# Designing a nanobody against a Symbiobacterium flagellar protein

The target, a flagellar protein from Symbiobacterium: MSASALLREMIELTRLQVQRVIQRDHQGLLEGSRQQEALLKALQEAEIDGSPEKMRAIYEELEREKVKLQSLLEAESQRVDFLMRLLLGGPELNSVGYPSTVTKRAGGRMLNKKT

The starting nanobody, numbered sequentially along the chain: QVQLVESGGGLVQAGGSLRLSCAASGSNFSAYFMGWYRQAPGKQREVVATSLRATFAIYADSVKGRFTISRDNDKNTVDLQMNNLKPEDTADYYCRAERATSSYTLYDYWGQGTQVTVSS

Predicted starting complex, target first:
């Protein structure tokens, strides 16, 4: 199977994964993660086909879908974390200050401070 | 809209073979991810095999090397060839069609199932 065909399959699978996050279909998300891993392994051995312009367009479409999926997964993770803090936080419901989320850095100190 | 009808189920001796077929009616069959799922009595439904649109196949570990999924976009069919059947393959088998469009509309259809019984 050619690289372009595999990348187009990855785009469609990523769209399905977006819907599975929205529907909170955890079993479907696990299935899709296995499918993504299989596609990535196949892509490593695929023959590059098509023009550089064609390949760039496919890659850009895939990146847009991946960014959307990542944003939804991060939002779902933050929702669960917020709910757990409410359940564990007890009677300080009137407090507005949250503890800052400690971001562990793999390098420099202020790389994530962007506006 | 898609309607799915499975066929080919039945009783087979352990070590035998059986071929399931899923006929799809409706438009745009080639755009769907197709899959075979199964549910044994008292167990949750599980994925058996998935055929992505470009006939890329992904299998559950328990059936790798024994089962083969194939699709024919001209006939609007997806088949599951099951070889070296074992009693633990006994289940209701379901065909599924899934698609999410670029506008994020989800289409998700299931067949009514076909029973496979593998006797020892």

All structures and outcomes here are computational predictions, not measurements.

## Round 1: T50N+A54P

With T50N+A54P, the binder may well bind far less avidly, so the starting design remains the current lead. In the binder's CDR2, Thr50 hydrogen-bonds to the target's Gln35, while Ala54 touches target Met1 and Glu9 and makes a backbone hydrogen bond to the latter. Proline lacks a backbone NH and could break that bond, but the variant has no reliable pose, and neither mutation can be singled out.

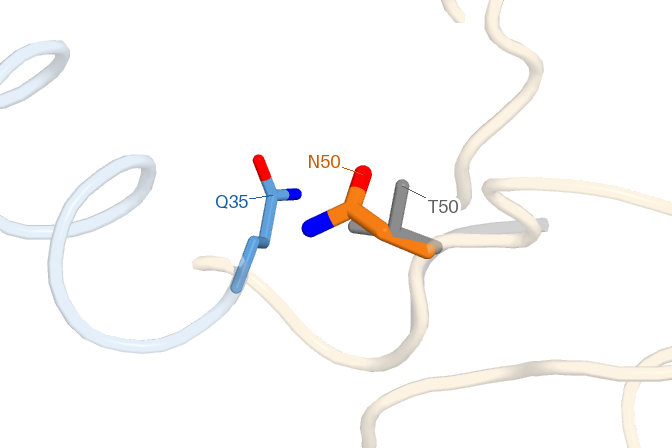
T50N near target Gln35, with the variant overlaid on the earlier pose (old side chain gray, new orange, target blue). Here and below, any dashes link polar atoms that lie close in one sampled model; the text goes by what most predictions agree on, which may be fewer bonds.

## Round 2: R53G+Y104H

Following R53G+Y104H, the binder is predicted to bind about as tightly as the current lead, which stays. In CDR2, Gly53 gives up arginine's salt bridge to target Glu9 but keeps the backbone hydrogen bond. In CDR3, His104 loses tyrosine's contacts with target Val18 and Glu65, hydrogen-bonds to Lys68 instead, and keeps a backbone bond to Gln19. The backbone may matter more than the side chain at both positions.

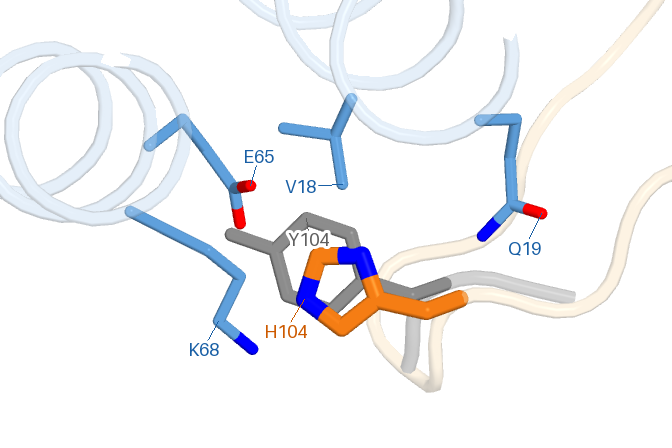
Y104H with target Val18, Gln19, Glu65 and Lys68, the old binder overlaid on the new pose.

## Round 3: I58K+A100I

The I58K+A100I variant, modelled with the target, is seemingly a much weaker binder and is dropped. The binder's Ile58 (CDR2) lies against target Gln35 and Ala38, and its Ala100 (CDR3) against Arg15 and Leu16. Adding charge to the first site or bulk to the second could be disruptive, but no dependable pose emerges to tell us.

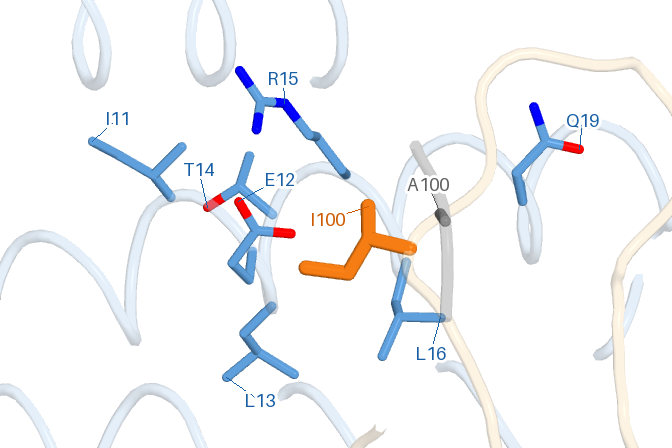
A100I near target Arg15, Leu16 and Gln19, with the variant overlaid on the earlier pose.

## Round 4: S102R

Set against the current lead, S102R shows superior predicted binding and takes its place. Ser102 in CDR3 only grazes the target's Arg15, whereas arginine lies against it, and the binder's Leu106 gains contact with target Gln23. Like charges normally repel, but arginines can stack their flat guanidinium groups, and the added contact plausibly outweighs the repulsion.

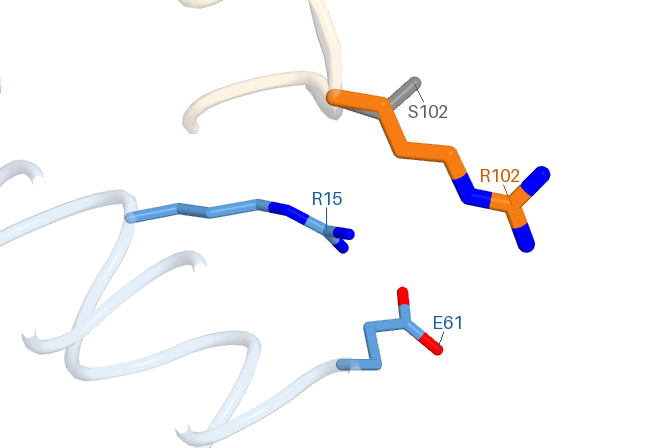
S102R with target Arg15 and Glu61.

## Round 5: F56M+Y104I

The prediction for F56M+Y104I is that binding deteriorates sharply, so neither mutation is kept. Phe56 in CDR2 covers a hydrophobic target patch of Leu6, Ala38, Leu39 and Ala42, of which methionine reaches only Ala38 and Leu39. The binder's Ile104 retains the backbone bond to target Gln19 but loses tyrosine's contacts with Arg15, Val18, Glu65 and Lys68. This round alone cannot apportion the blame.

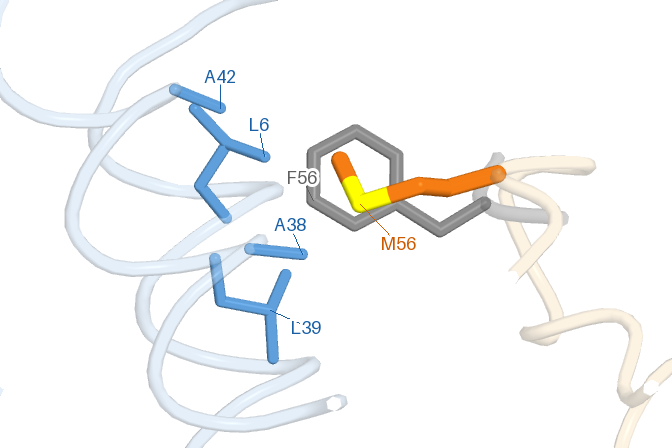
F56M with target Leu6, Ala38, Leu39 and Ala42.

## Round 6: R53H+F56M

After R53H+F56M, predicted binding is greatly reduced, and the current lead stands. The binder docks differently: His53 leaves target Glu9 and Glu12 for Gln44, Ala46 and Ile48, while Met56 meets target Ile48 and Met55. These contacts belong to another pose, so they say little about how either side chain suits the original site.

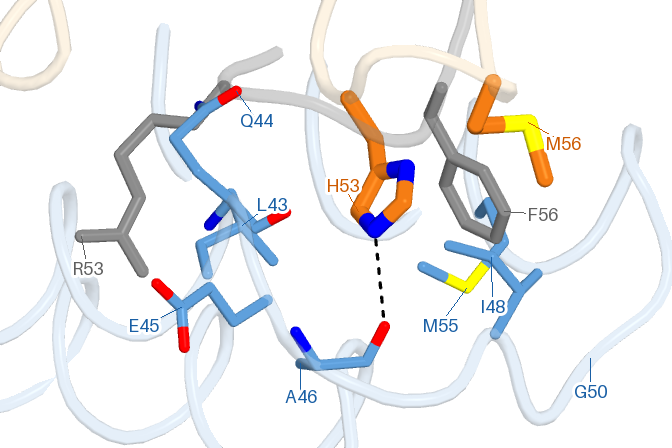
R53H+F56M near target Gln44, Ala46, Ile48 and Met55, the old binder overlaid on the new pose.

## Round 7: Y104I

With Y104I alone, the binder is expected to bind far less avidly, and the mutation is discarded. It is therefore enough to account for round 5. Again only the backbone bond to target Gln19 survives at this position. Lost tyrosine contacts may not be the whole explanation, since histidine shed some at no evident cost. Isoleucine branches at its β-carbon, next to the backbone, and may suit this part of CDR3 poorly.

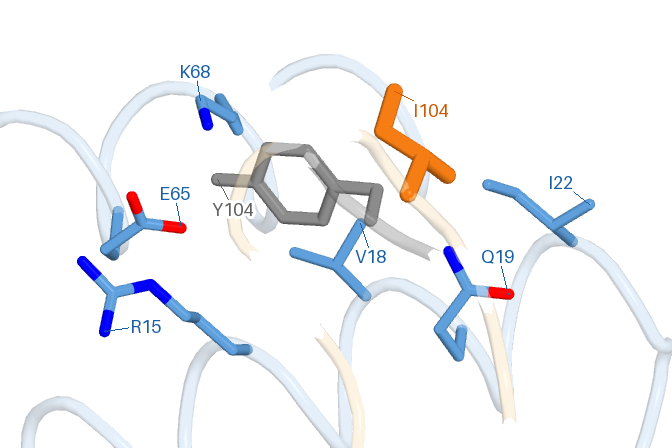
Y104I with target Arg15, Val18, Gln19, Glu65 and Lys68.

## Round 8: T50H

Following T50H, the binder is predicted to bind much less tightly, leaving the current lead in place. The binder's Thr50 offers a small hydroxyl to target Gln35, and with histidine there the model finds no convincing pose. As asparagine also featured in a large loss, the site probably has little room for longer side chains, even polar ones.

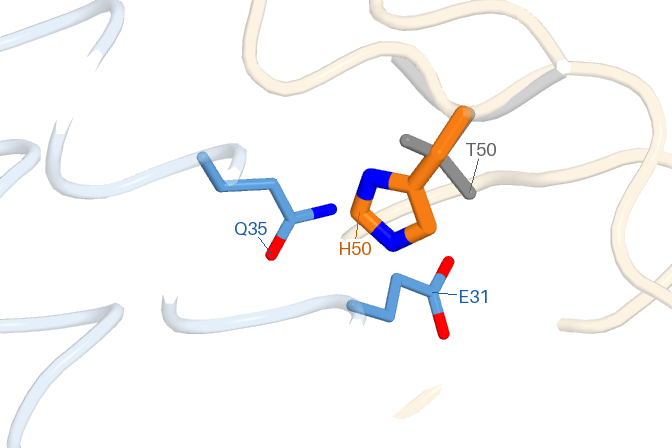
T50H near target Glu31 and Gln35, with the variant overlaid on the earlier pose.

## Round 9: I58Y

Modelled in complex, the I58Y variant appears to be a weaker binder and is set aside. Tyrosine keeps isoleucine's contact with target Gln35 and adds Arg34. Elsewhere, though, the binder's Arg53, Phe56 and Leu106 lose packing against target Glu9, Leu6 and Gln23, respectively. The larger ring may nudge the binder out of its best fit.

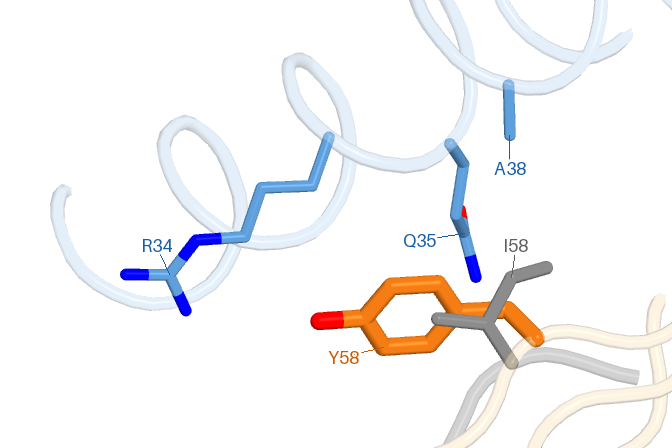
I58Y with target Arg34, Gln35 and Ala38.

## Round 10: T55V+A100Y

Compared with the current lead, T55V+A100Y shows far inferior computed binding and is not kept. The binder's Thr55 (CDR2) touches target Met1, and its Ala100 sits against the helix bearing Arg15 and Leu16. The variant yields no trustworthy pose. Valine is about the size of threonine, so crowding by Tyr100 is the likelier cause, though the pairing leaves that unproven.

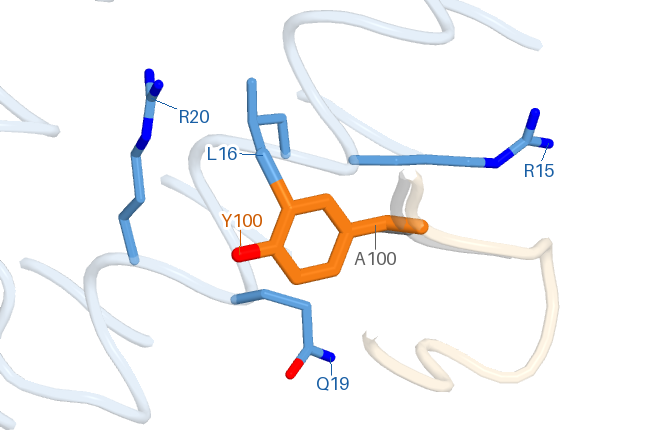
A100Y with target Arg15, Leu16, Gln19 and Arg20.

## Round 11: F56I+Y104G

For F56I+Y104G, the takeaway is that predicted binding improves, and this variant becomes the current lead. The binder's Ile56 only brushes the hydrophobic patch that phenylalanine covered, and Gly104 keeps just the backbone bond to target Gln19. Meanwhile, binder Ala54 gains a backbone bond to target Glu9, and Ile58 gains contact with Ala38.

The contacts at the mutated positions do not explain the gain. Glycine's flexibility may help CDR3 settle, although neither mutation is isolated. Tyrosine is evidently dispensable, which suggests that the trouble with Ile104 was its shape.

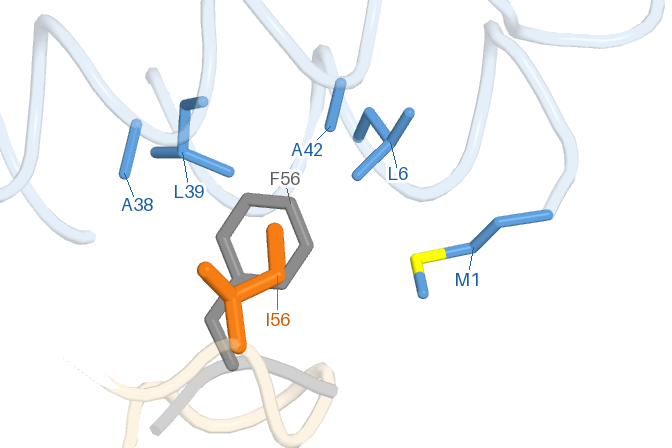
F56I with target Met1, Leu6, Ala38, Leu39 and Ala42.

## Round 12: I58K+Y59L

Predicted binding after I58K+Y59L is reduced, so the current lead is unchanged. The binder's Ile58 rests against target Arg34, Gln35 and Ala38, whereas lysine touches only Arg34 and brings a like charge close to it. Next door, Leu59 loses the backbone hydrogen bond that Tyr59 made to the same arginine. Either change could contribute.

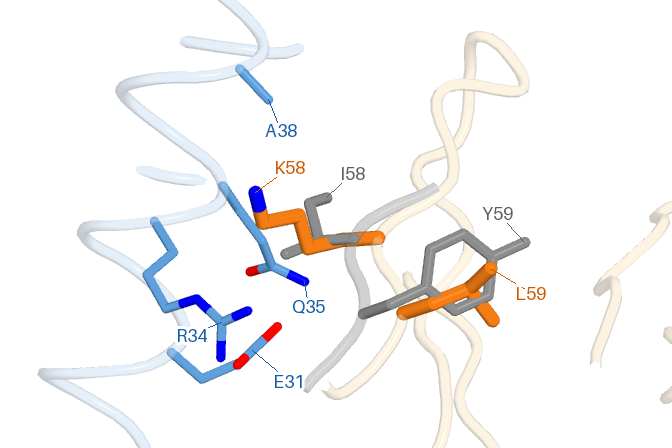
I58K+Y59L with target Glu31, Arg34, Gln35 and Ala38.

## Round 13: F33Y+E98S

With F33Y+E98S, the binder may well bind much less avidly, and both mutations are dropped. In CDR1, Tyr33 adds hydrogen bonds to the target backbone at Glu9 and Leu13 but loses phenylalanine's contact with Glu12. In CDR3, Ser98 still touches target Leu16 but forfeits glutamate's salt bridge to Arg20. The binder's Arg96 now sits near that arginine, so Glu98 may have been balancing the local charge.

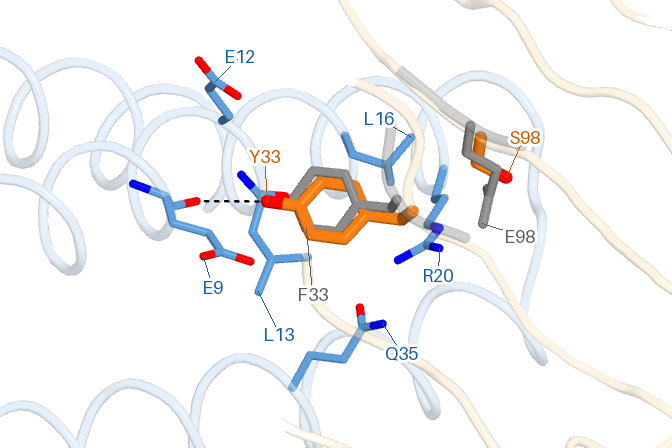
F33Y+E98S with target Glu9, Glu12, Leu13, Leu16 and Arg20.

## Round 14: L52Y+G104A

Following L52Y+G104A, the model has the binder holding far less tightly, and the current lead stays. Leu52 in CDR2 nestles against target Gln35 and Leu39, but tyrosine leaves them for Glu9 and Glu12. The binder's Ala104 preserves the backbone bond to target Gln19. The lost leucine packing is the more visible change, though a cost from alanine cannot be excluded.

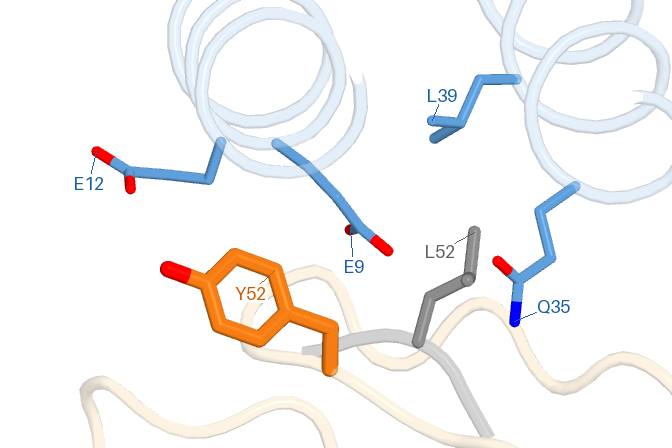
L52Y with target Glu9, Glu12, Gln35 and Leu39.

## Round 15: G104H

The modelled G104H variant is seemingly no different as a binder, so glycine is retained. Histidine keeps the backbone bond to target Gln19 and adds packing and a hydrogen bond with Lys68. Elsewhere, binder Thr50 gains a hydrogen bond to target Glu31, while Tyr37 and Ala54 lose theirs to Glu31 and Glu9. These changes may cancel out, and the result shows that position 104 can accept more than glycine.

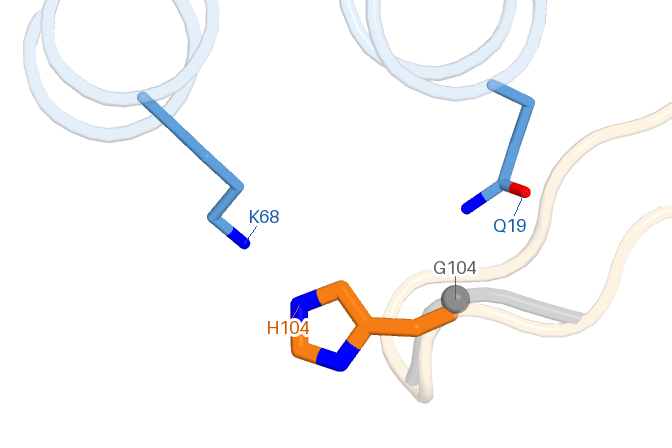
G104H with target Gln19 and Lys68.

## Round 16: R53L+G104H

When R53L+G104H is set against the current lead, predicted binding is about the same, and the variant is not adopted. The binder's His104 again reaches target Lys68. Its Leu53 loses arginine's salt bridges to target Glu9 and Glu12 but still lies against both and keeps the backbone bond to Glu9. Since G104H alone was neutral, those salt bridges seem to add little, perhaps because water competes for the charges.

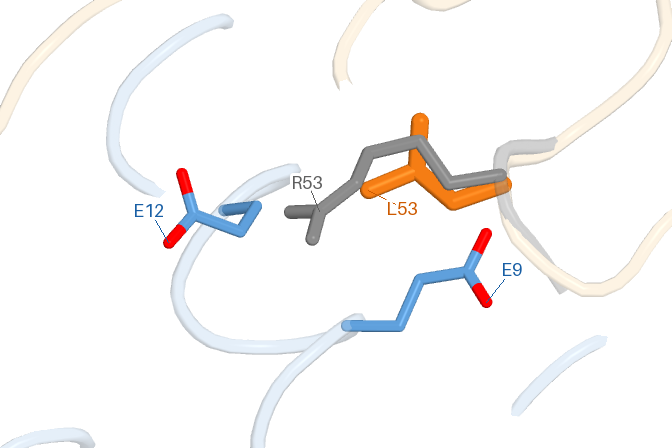
R53L with target Glu9 and Glu12.

## Round 17: A54M+T55G

The prediction for A54M+T55G is that binding improves, making this the current lead. The binder's Ala54 touched target Met1 and made a backbone bond to Glu9. Met54 gives up that bond but spreads across Met1, Ala5, Leu6 and Glu9, a largely nonpolar surface that suits a long, flexible hydrophobic side chain. Binder position 55 makes no lasting contact before or after, though glycine could help the loop accommodate methionine. The credit belongs to the pair.

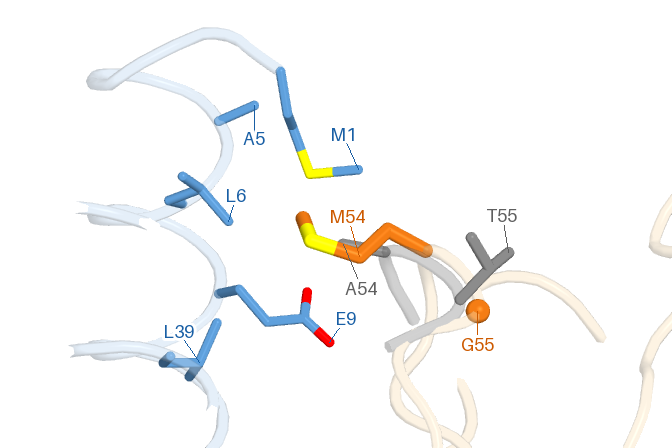
A54M+T55G with target Met1, Ala5, Leu6, Glu9 and Leu39.

## Round 18: F33Y+T50V

After F33Y+T50V, modelled binding is reduced, and neither mutation is carried forward. The binder's Tyr33 again hydrogen-bonds to target Glu9 and Leu13 while losing contact with Glu12. Val50 matches threonine's shape but has no hydroxyl, so the hydrogen bond to target Gln35 disappears. Binder Arg96 also loses a salt bridge to target Asp25. Both rounds with Tyr33 fared poorly despite its added bonds, but each included another plausible cause.

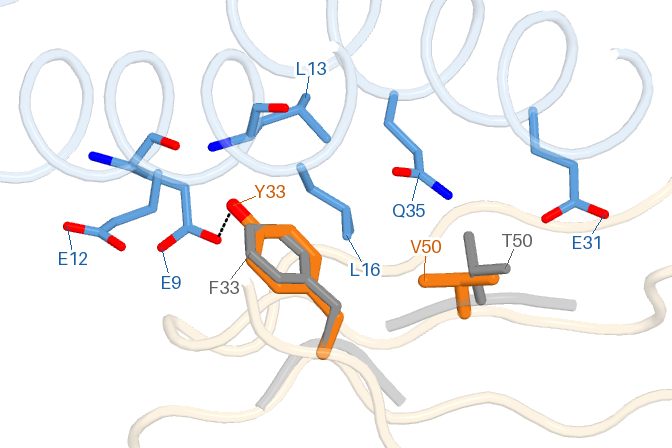
F33Y+T50V with target Glu9, Glu12, Leu13, Leu16, Glu31 and Gln35.

## The final design

The best design overall comes from round 17 and carries A54M+T55G+F56I+S102R+Y104G. It is predicted to bind far better than the starting nanobody, with a confidently modelled interface.

Its sequence: QVQLVESGGGLVQAGGSLRLSCAASGSNFSAYFMGWYRQAPGKQREVVATSLRMGIAIYADSVKGRFTISRDNDKNTVDLQMNNLKPEDTADYYCRAERATRSGTLYDYWGQGTQVTVSS

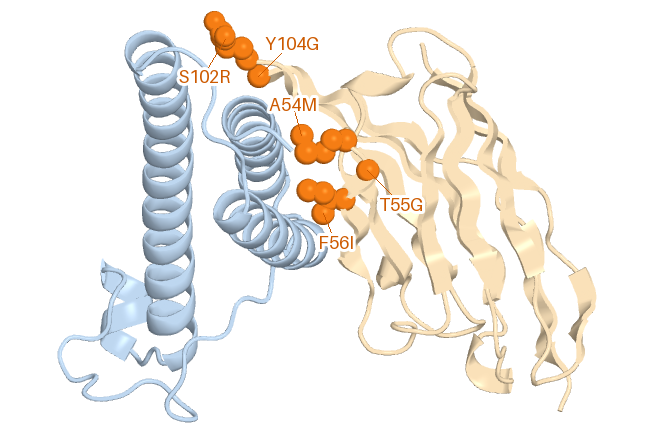
The final complex, with the target pale blue, the binder pale orange and side chains that differ from the start as orange spheres.

## What this target wants from a binder

The predictions favor hydrophobic side chains fitted closely to the target's helices: binder Phe33 against target Leu13 and Leu16, Leu52 against Leu39, Ile58 against Gln35 and Ala38, and Met54, paired with Gly55, over Met1, Ala5 and Leu6. Binder position 56 need not be aromatic, as isoleucine serves alongside Gly104.

Among polar contacts, they favor keeping binder Thr50 for target Gln35, Glu98 for Arg20, and the backbone bonds from positions 53 and 104 to Glu9 and Gln19. Arginine at 102 helps despite lying against target Arg15, while the charge at 53 appears optional. The framework's Tyr37 and Val47 meet target Glu31 and its Arg45 meets Gln27, but these positions are untested.

The clearest things to avoid in the binder are histidine at 50, tyrosine at 58 and isoleucine at 104, where glycine or histidine fits. Paired mutations also caution against bulk at 100, tyrosine at 33 or 52, methionine at 56 and lysine at 58. Throughout, the predictions favor preserving the overall fit above adding contacts at any one position.